# Nanobody mutations against a Streptomyces TlpA family reductase

The target is a TlpA family protein disulfide reductase from Streptomyces, possibly a single domain of the full protein. Its site comprises an exposed strand, a neighbouring charged helix and nearby loops.

Target sequence: MRGKVVVVNAWASWCGPCRAEAPGLSLVHKELRGKGLRVVGVNADVSGGKARAFEKDAELLYPSLHDPQGRQLLRIPKGVVNTVGYPFTIIVDPEGRIAAARLGAIDETELKRLVVPLLPA

Starting nanobody: QVQLVETGGGLVQPGGSLRLSCAASGFTFSNHFIGWARQVPGKGLEWVSYIWNEEFIYYQDSVKGRFTISRDNAKSTVYLQMNSLKPEDTAVYYCATSTEIINGRLTRASWGQGTQVTVSS

The predicted pose of the binder on its target:
Amino acid sequence: MRGKVVVVNAWASWCGPCRAEAPGLSLVHKELRGKGLRVVGVNADVSGGKARAFEKDAELLYPSLHDPQGRQLLRIPKGVVNTVGYPFTIIVDPEGRIAAARLGAIDETELKRLVVPLLPA
Amino acid sequence: QVQLVETGGGLVQPGGSLRLSCAASGFTFSNHFIGWARQVPGKGLEWVSYIWNEEFIYYQDSVKGRFTISRDNAKSTVYLQMNSLKPEDTAVYYCATSTEIINGRLTRASWGQGTQVTVSS
């Protein structure tokens, strides 16, 4: 995804606020993908089956990576997954640098506020 | 409402040490970035350090290796251990918290009242 603005969203199927924010993330992905935006989920569920069921039920419009302990992209401390820390969103600019981070649920308006300034004209 | 109360400031000689504390209330402490900014006399406000967890910490270049930030989520408190203090570290130090970082800085932050640190012979 070099040269794109990438929205990295950490989520889990058991996370209520993750379910609440998902439609807004899908709408932004759909609306802005032609302008160089990509949304990628990073799923923390132990079982990939629960992640796929969530993706189907919520009709997500963007792909997710399965990263059950946050070891690949997010480096989430062990034991935090079930009590705190989800969701969160990291915005990566076209050069691969972290341009922004948001803890907690994010809606369509707030996500656009963070990503639109980073998109090419 | 969000409340941040700083303690631990004072007068210290160059080369000395101080430990600042910031007690937080009125929000879910573990889901916030929290840290310190300082108002240097005759200059604007500058970020010193902030922390989410042990793998997400920022230090300004001028304080790396001398200052250490830590947090105790059970006590809803953040600490700044300041060693090898220099006259240039003289400032009012403010505790600040936010759920959001843009370009390496806490944005939309809530602020404490500040504590004076003076490094002087």

Numbering runs sequentially along each chain, without an antibody scheme. Every structure, and every gain, loss or tie in binding, is a computational estimate rather than a measurement. Mutations are always in the binder, and each mutant is built on and compared with the baseline, the best design so far.

## 1. p.Asn53Thr

Compared with the baseline, p.Asn53Thr produces tighter predicted binding. In CDR2, Asn53 only grazes target Pro77, and Thr53 only grazes target Val84, so the contacts do not explain the gain. Threonine's branched side chain may help settle the loop. This mutant becomes the baseline.

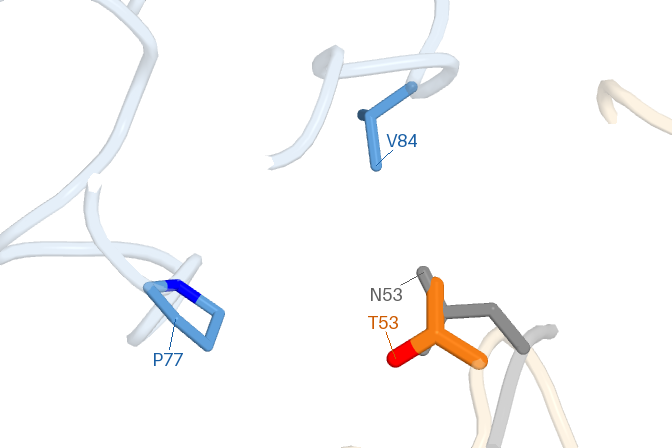
p.Asn53Thr near target Pro77 and Val84, with the old side chain gray, the new one orange and target residues blue. Each close-up shows one of several predicted models, with close polar atoms joined by dashes; some don't hold up in repeat predictions, and the text doesn't count them.

## 2. p.Asn31Thr, p.His32Pro and p.Arg108Ile

The predicted change in binding for p.Asn31Thr, p.His32Pro and p.Arg108Ile is a large decrease. In the baseline, CDR1 residues Asn31 and His32 lightly touch target Leu103, with Asn31 also near target Gly85, while CDR3 Arg108 forms a salt bridge with target Glu110. The mutant cannot be placed reliably on the target. Proline could distort CDR1 and isoleucine cannot form the bridge, but their effects are inseparable here. The baseline stays.

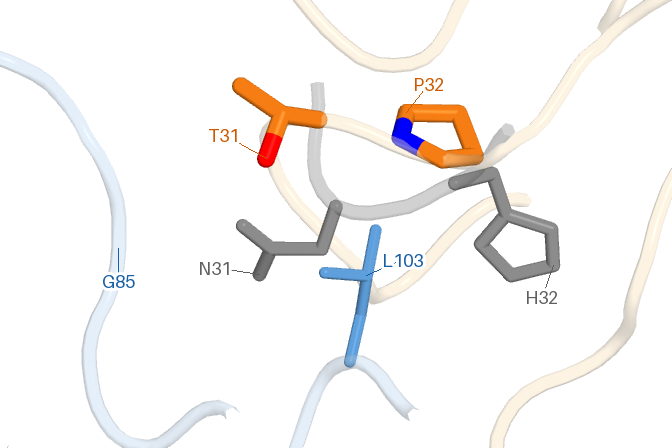
p.Asn31Thr and p.His32Pro near target Gly85 and Leu103, with the mutant superimposed on the baseline pose.

## 3. p.Thr99Val

Introducing p.Thr99Val sharply lowers predicted affinity. Thr99 in CDR3 rests against target Leu103 and shares a backbone hydrogen bond with it; with valine, no dependable binding pose emerges. The swap merely replaces a hydroxyl with a methyl, and the contacts do not explain so large a loss. Thr99 is retained.

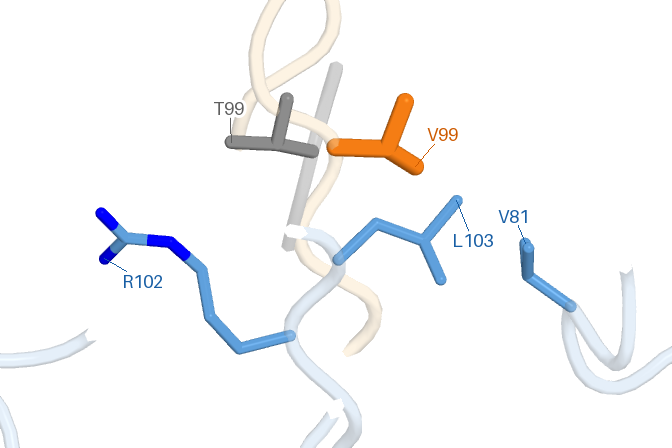
p.Thr99Val beside target Val81, Arg102 and Leu103.

## 4. p.Asn103Arg

Once p.Asn103Arg is made, the modelled interaction is roughly preserved. Both asparagine and arginine at this CDR3 position hydrogen-bond to target Ala99 backbone to backbone, which probably leaves the side chain free to vary. The baseline is unchanged.

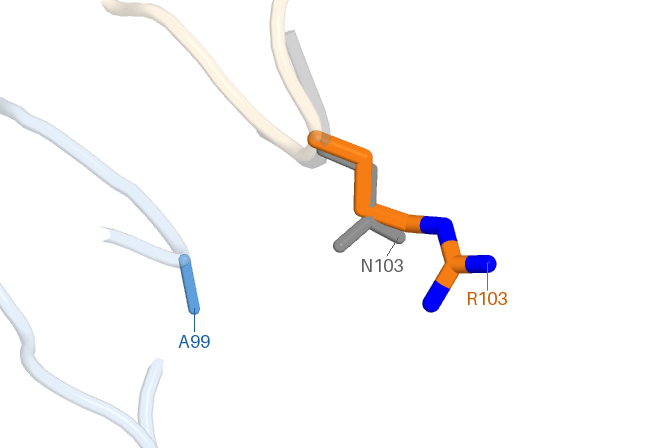
p.Asn103Arg beside target Ala99.

## 5. p.Ile101Val

In predicted binding, p.Ile101Val puts the binder on par with the baseline. Valine keeps this CDR3 position's backbone hydrogen bond with target Ala101, which binder Phe56 now also contacts. Both isoleucine and valine favor an extended backbone, so either plausibly suits pairing with a strand. The mutation is not adopted here.

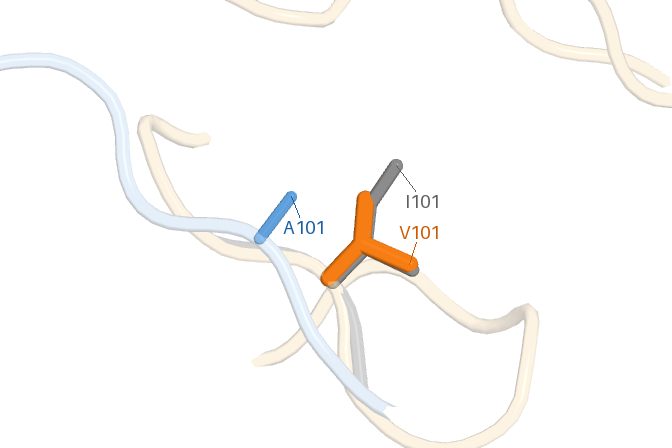
p.Ile101Val beside target Ala101.

## 6. p.Glu100Phe

With p.Glu100Phe in place, the target is predicted to be engaged less well. Glu100 in CDR3 forms salt bridges with target Arg102 and Arg113, although it lies near the like-charged target Glu110. Phenylalanine instead lies against target Ala101, Arg102, Glu110 and Leu114, and binder Thr99 gains a hydrogen bond to Arg102. These additions apparently cannot repay the lost charge pairing, and Glu100 stays.

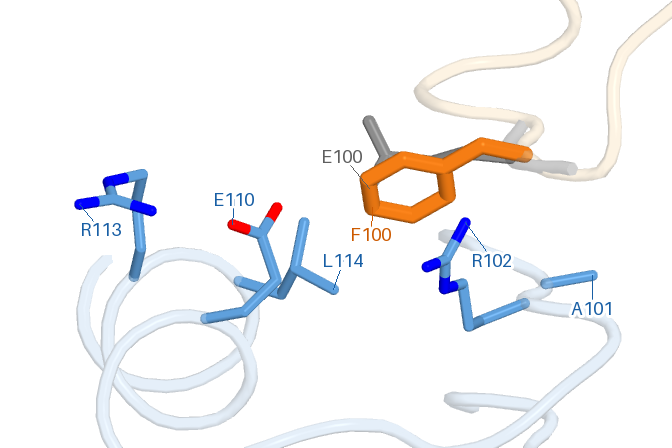
p.Glu100Phe among target Ala101, Arg102, Glu110, Arg113 and Leu114.

## 7. p.Ser30Gly, p.Ile101Val and p.Asn103Arg

Together, p.Ser30Gly, p.Ile101Val and p.Asn103Arg produce tighter predicted binding than the baseline. CDR1 position 30 has no persistent target contact before or after. Both CDR3 backbone bonds survive, and Val101 now also nestles against target Ala101. Binder Phe56 gains packing with target Ile98, and binder Glu100 with target Arg102.

The two CDR3 mutations are each neutral alone, and p.Ser30Gly is untested alone, so the gain could come from glycine or from the combination. All three enter the baseline.

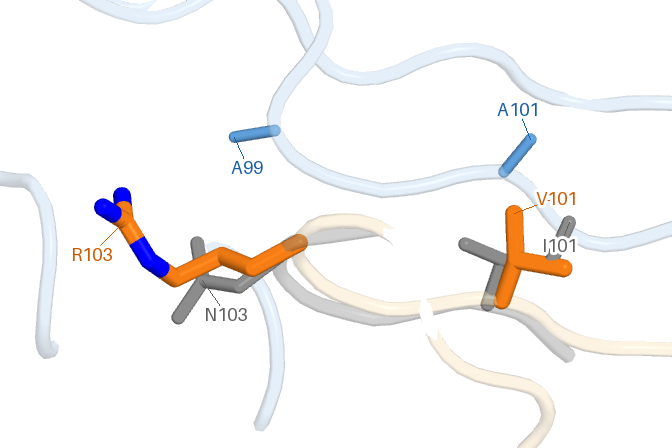
p.Ile101Val and p.Asn103Arg along target Ala99 and Ala101.

## 8. p.Glu54Val, p.Thr99Pro and p.Ile102Val

For p.Glu54Val, p.Thr99Pro and p.Ile102Val, the computed change in binding is a decrease. CDR2 position 54 loses its contact with target Pro77. Pro99 keeps the backbone bond to target Leu103 but not the packing, and the shorter Val102 in CDR3 only brushes target Leu114, where isoleucine sits snugly. Binder Thr53 also loses packing with target Pro77, as does binder Val101 with target Ala101.

The interface seems to loosen in several places, with no single cause isolated. Proline, like valine, lacks Thr99's hydroxyl, yet a pose survives, so that group alone cannot explain mutant 3. The baseline stands.

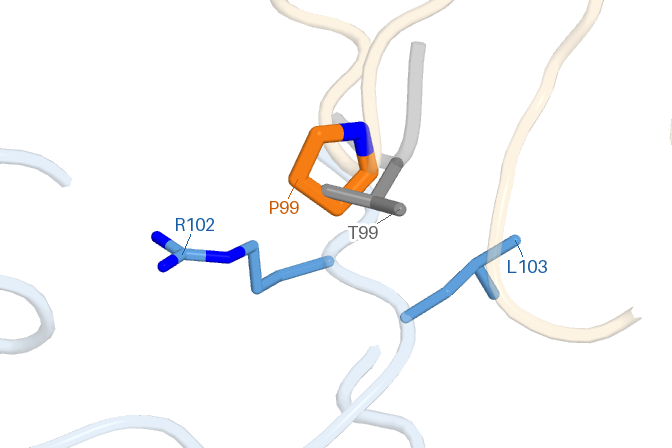
p.Thr99Pro beside target Arg102 and Leu103.

## 9. p.Trp52Asp and p.Arg108Ile

Introducing p.Trp52Asp and p.Arg108Ile greatly lowers predicted affinity, leaving no reliable pose. Trp52 in CDR2 covers target Val84, Phe88 and Leu103, a hydrophobic patch poorly suited to a small, charged aspartate. Binder Arg108 pairs with target Glu110 but also sits near target Arg102 and Arg113, which share its charge. Both mutants carrying p.Arg108Ile lose their pose, though neither isolates it. Both mutations are dropped.

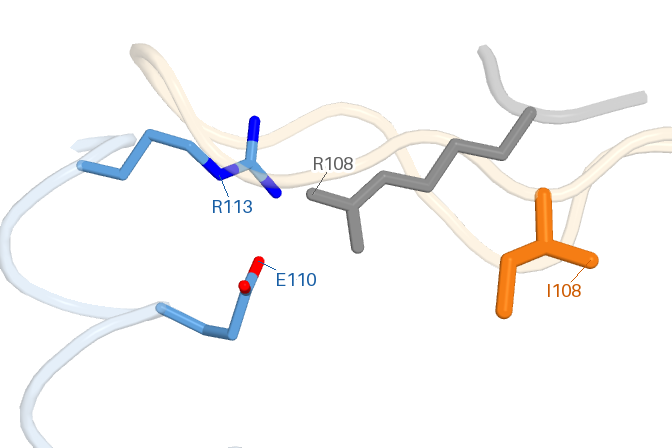
p.Arg108Ile near target Glu110 and Arg113, with the mutant superimposed on the baseline pose.

## 10. p.Phe33Ile and p.Ile102Val

Once p.Phe33Ile and p.Ile102Val are made, the modelled interaction is severely undermined. Phe33 in CDR1 spans target Ala101 and Leu103, whereas isoleucine reaches only Leu103. Val102 again falls short of firm contact with target Leu114, and binder Val101 loses its packing against target Ala101. Thinner hydrophobic coverage is a plausible cause, but each mutation's share is unknown. Neither is kept.

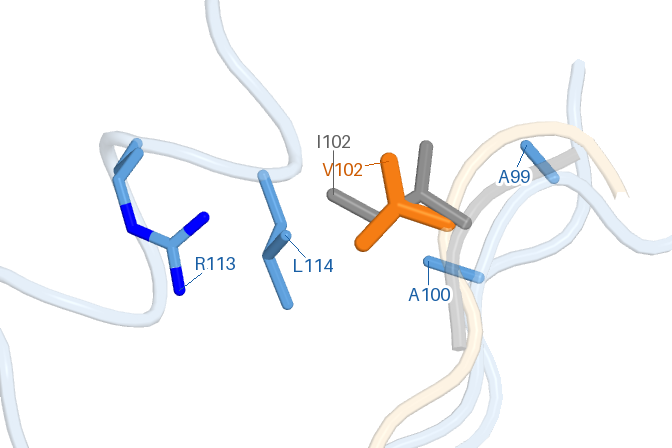
p.Ile102Val near target Ala99, Ala100, Arg113 and Leu114.

## 11. p.Asn31Leu

In predicted binding, p.Asn31Leu makes the binder inferior to the baseline. Asn31 skims target Gly85, Leu103 and Gly104. Leucine presses against Gly85, but binder Phe56 and Val101 lose their packing with target Ile98 and Ala101, respectively. The bulkier side chain may nudge the nanobody out of its seat. Asn31 remains.

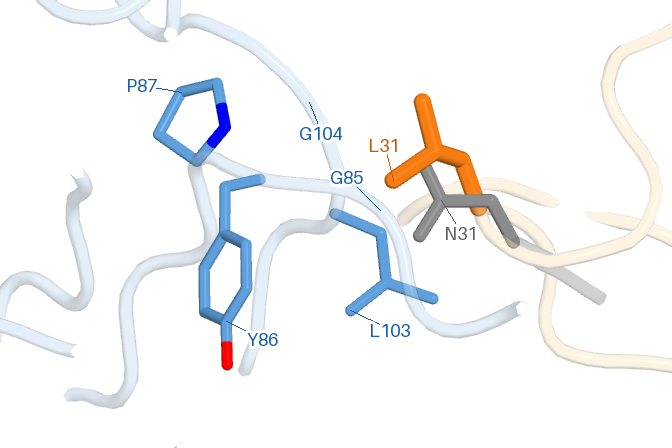
p.Asn31Leu among target Gly85, Tyr86, Pro87, Leu103 and Gly104.

## 12. p.Phe33Trp

With p.Phe33Trp in place, modelled engagement of the target is far worse. Tryptophan still contacts target Ala101 and Leu103, but packing disappears between binder Thr53 and target Pro77, binder Phe56 and target Ile98, and binder Val101 and target Ala101. The larger ring probably props the surfaces apart. Alongside mutant 10, this suggests a space fitted to phenylalanine, which stays.

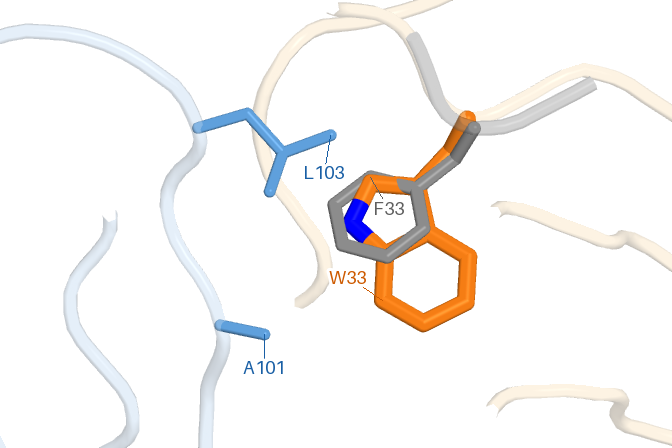
p.Phe33Trp against target Ala101 and Leu103.

## 13. p.Glu100Gln

Relative to the baseline, p.Glu100Gln produces looser predicted binding. Glutamine still lies along target Arg102 and hydrogen-bonds to it, but the salt bridges to target Arg102 and Arg113 are gone, as is binder Val101's packing with target Ala101. Since glutamine nearly matches glutamate in shape, and phenylalanine also loses ground, the negative charge appears to be what matters. Glu100 is retained.

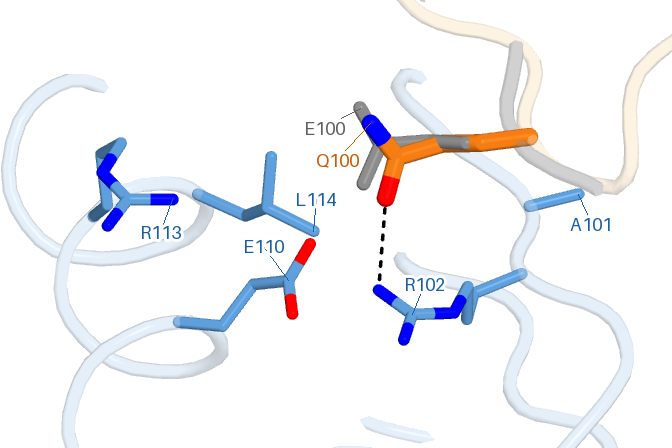
p.Glu100Gln among target Ala101, Arg102, Glu110, Arg113 and Leu114.

## 14. p.His32Trp

The predicted change in binding for p.His32Trp is essentially none. Histidine and tryptophan both make only glancing contact with target Leu103, so the extra bulk probably lies outside the interface. The baseline keeps His32.

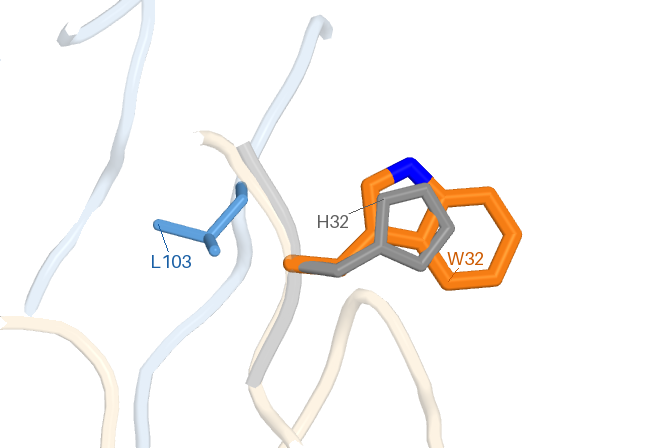
p.His32Trp near target Leu103.

## 15. p.Glu55Asn and p.Gly104Asp

Introducing p.Glu55Asn and p.Gly104Asp raises predicted affinity. Glu55 in CDR2 rests against target Arg75 and Pro77, forming a salt bridge with the arginine. Asn55 stays against Arg75 and hydrogen-bonds to its backbone instead, while binder Phe56 gains contact with target Ile90. CDR3 position 104 has no lasting target contact as either residue. The shorter Asn55 may seat CDR2 more closely, but an indirect contribution from Asp104 cannot be excluded. Both are carried forward.

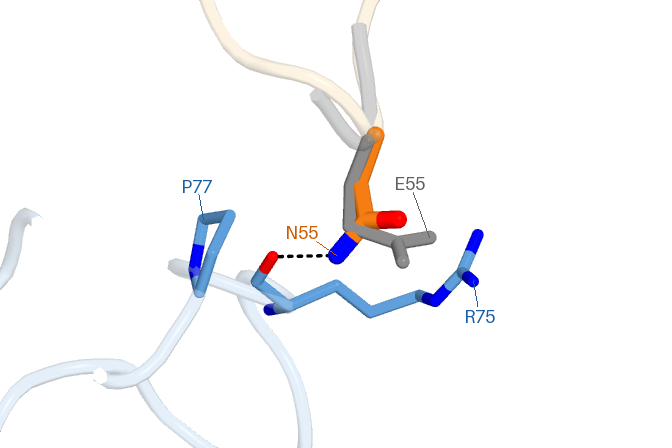
p.Glu55Asn beside target Arg75 and Pro77.

## The resulting design

Mutant 15 is the best overall, with a confidently modelled interface and far better predicted binding than the start. It carries p.Ser30Gly, p.Asn53Thr, p.Glu55Asn, p.Ile101Val, p.Asn103Arg and p.Gly104Asp.

Final nanobody: QVQLVETGGGLVQPGGSLRLSCAASGFTFGNHFIGWARQVPGKGLEWVSYIWTENFIYYQDSVKGRFTISRDNAKSTVYLQMNSLKPEDTAVYYCATSTEVIRDRLTRASWGQGTQVTVSS

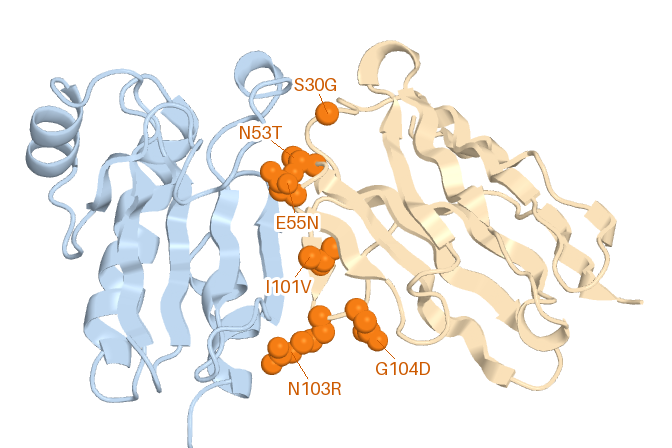
The whole final complex, with the target pale blue, the binder pale orange and side chains that differ from the start as orange spheres.

## What this target wants from a binder

The predictions favor a CDR3 that pairs with the target's strand, with binder Thr99, Val101 and Arg103 bonding through their backbones to target Leu103, Ala101 and Ala99. Position 99 does best as threonine, while 101 accepts isoleucine or valine and 103 asparagine or arginine; in the final model, Arg103 also forms a salt bridge with target Asp93. Binder position 100 needs a negative charge facing target Arg102 and Arg113, and Ile102 supplies the reach to target Leu114.

Alongside, the predictions favor fitted aromatic side chains: binder Phe33 on target Ala101 and Leu103, Trp52 on target Val84, Phe88 and Leu103, and Phe56 on target Ile90, Ile98 and Ala101. At the rim, binder Asn31 and Asn55 bond to the backbones of target Gly85 and Arg75, while binder Thr53 and Glu54 rest on target Pro77.

The single changes to avoid in the binder are valine at 99, tryptophan at 33, leucine at 31 and a neutral residue at 100. Shrinking Phe33, Trp52 or Ile102 and replacing Arg108 also look unfavorable, but only within combined mutants, and Arg108's salt bridge is absent from the final model. A larger hydrophobic side chain is not predicted to help when it costs a charge pair or the close fit elsewhere.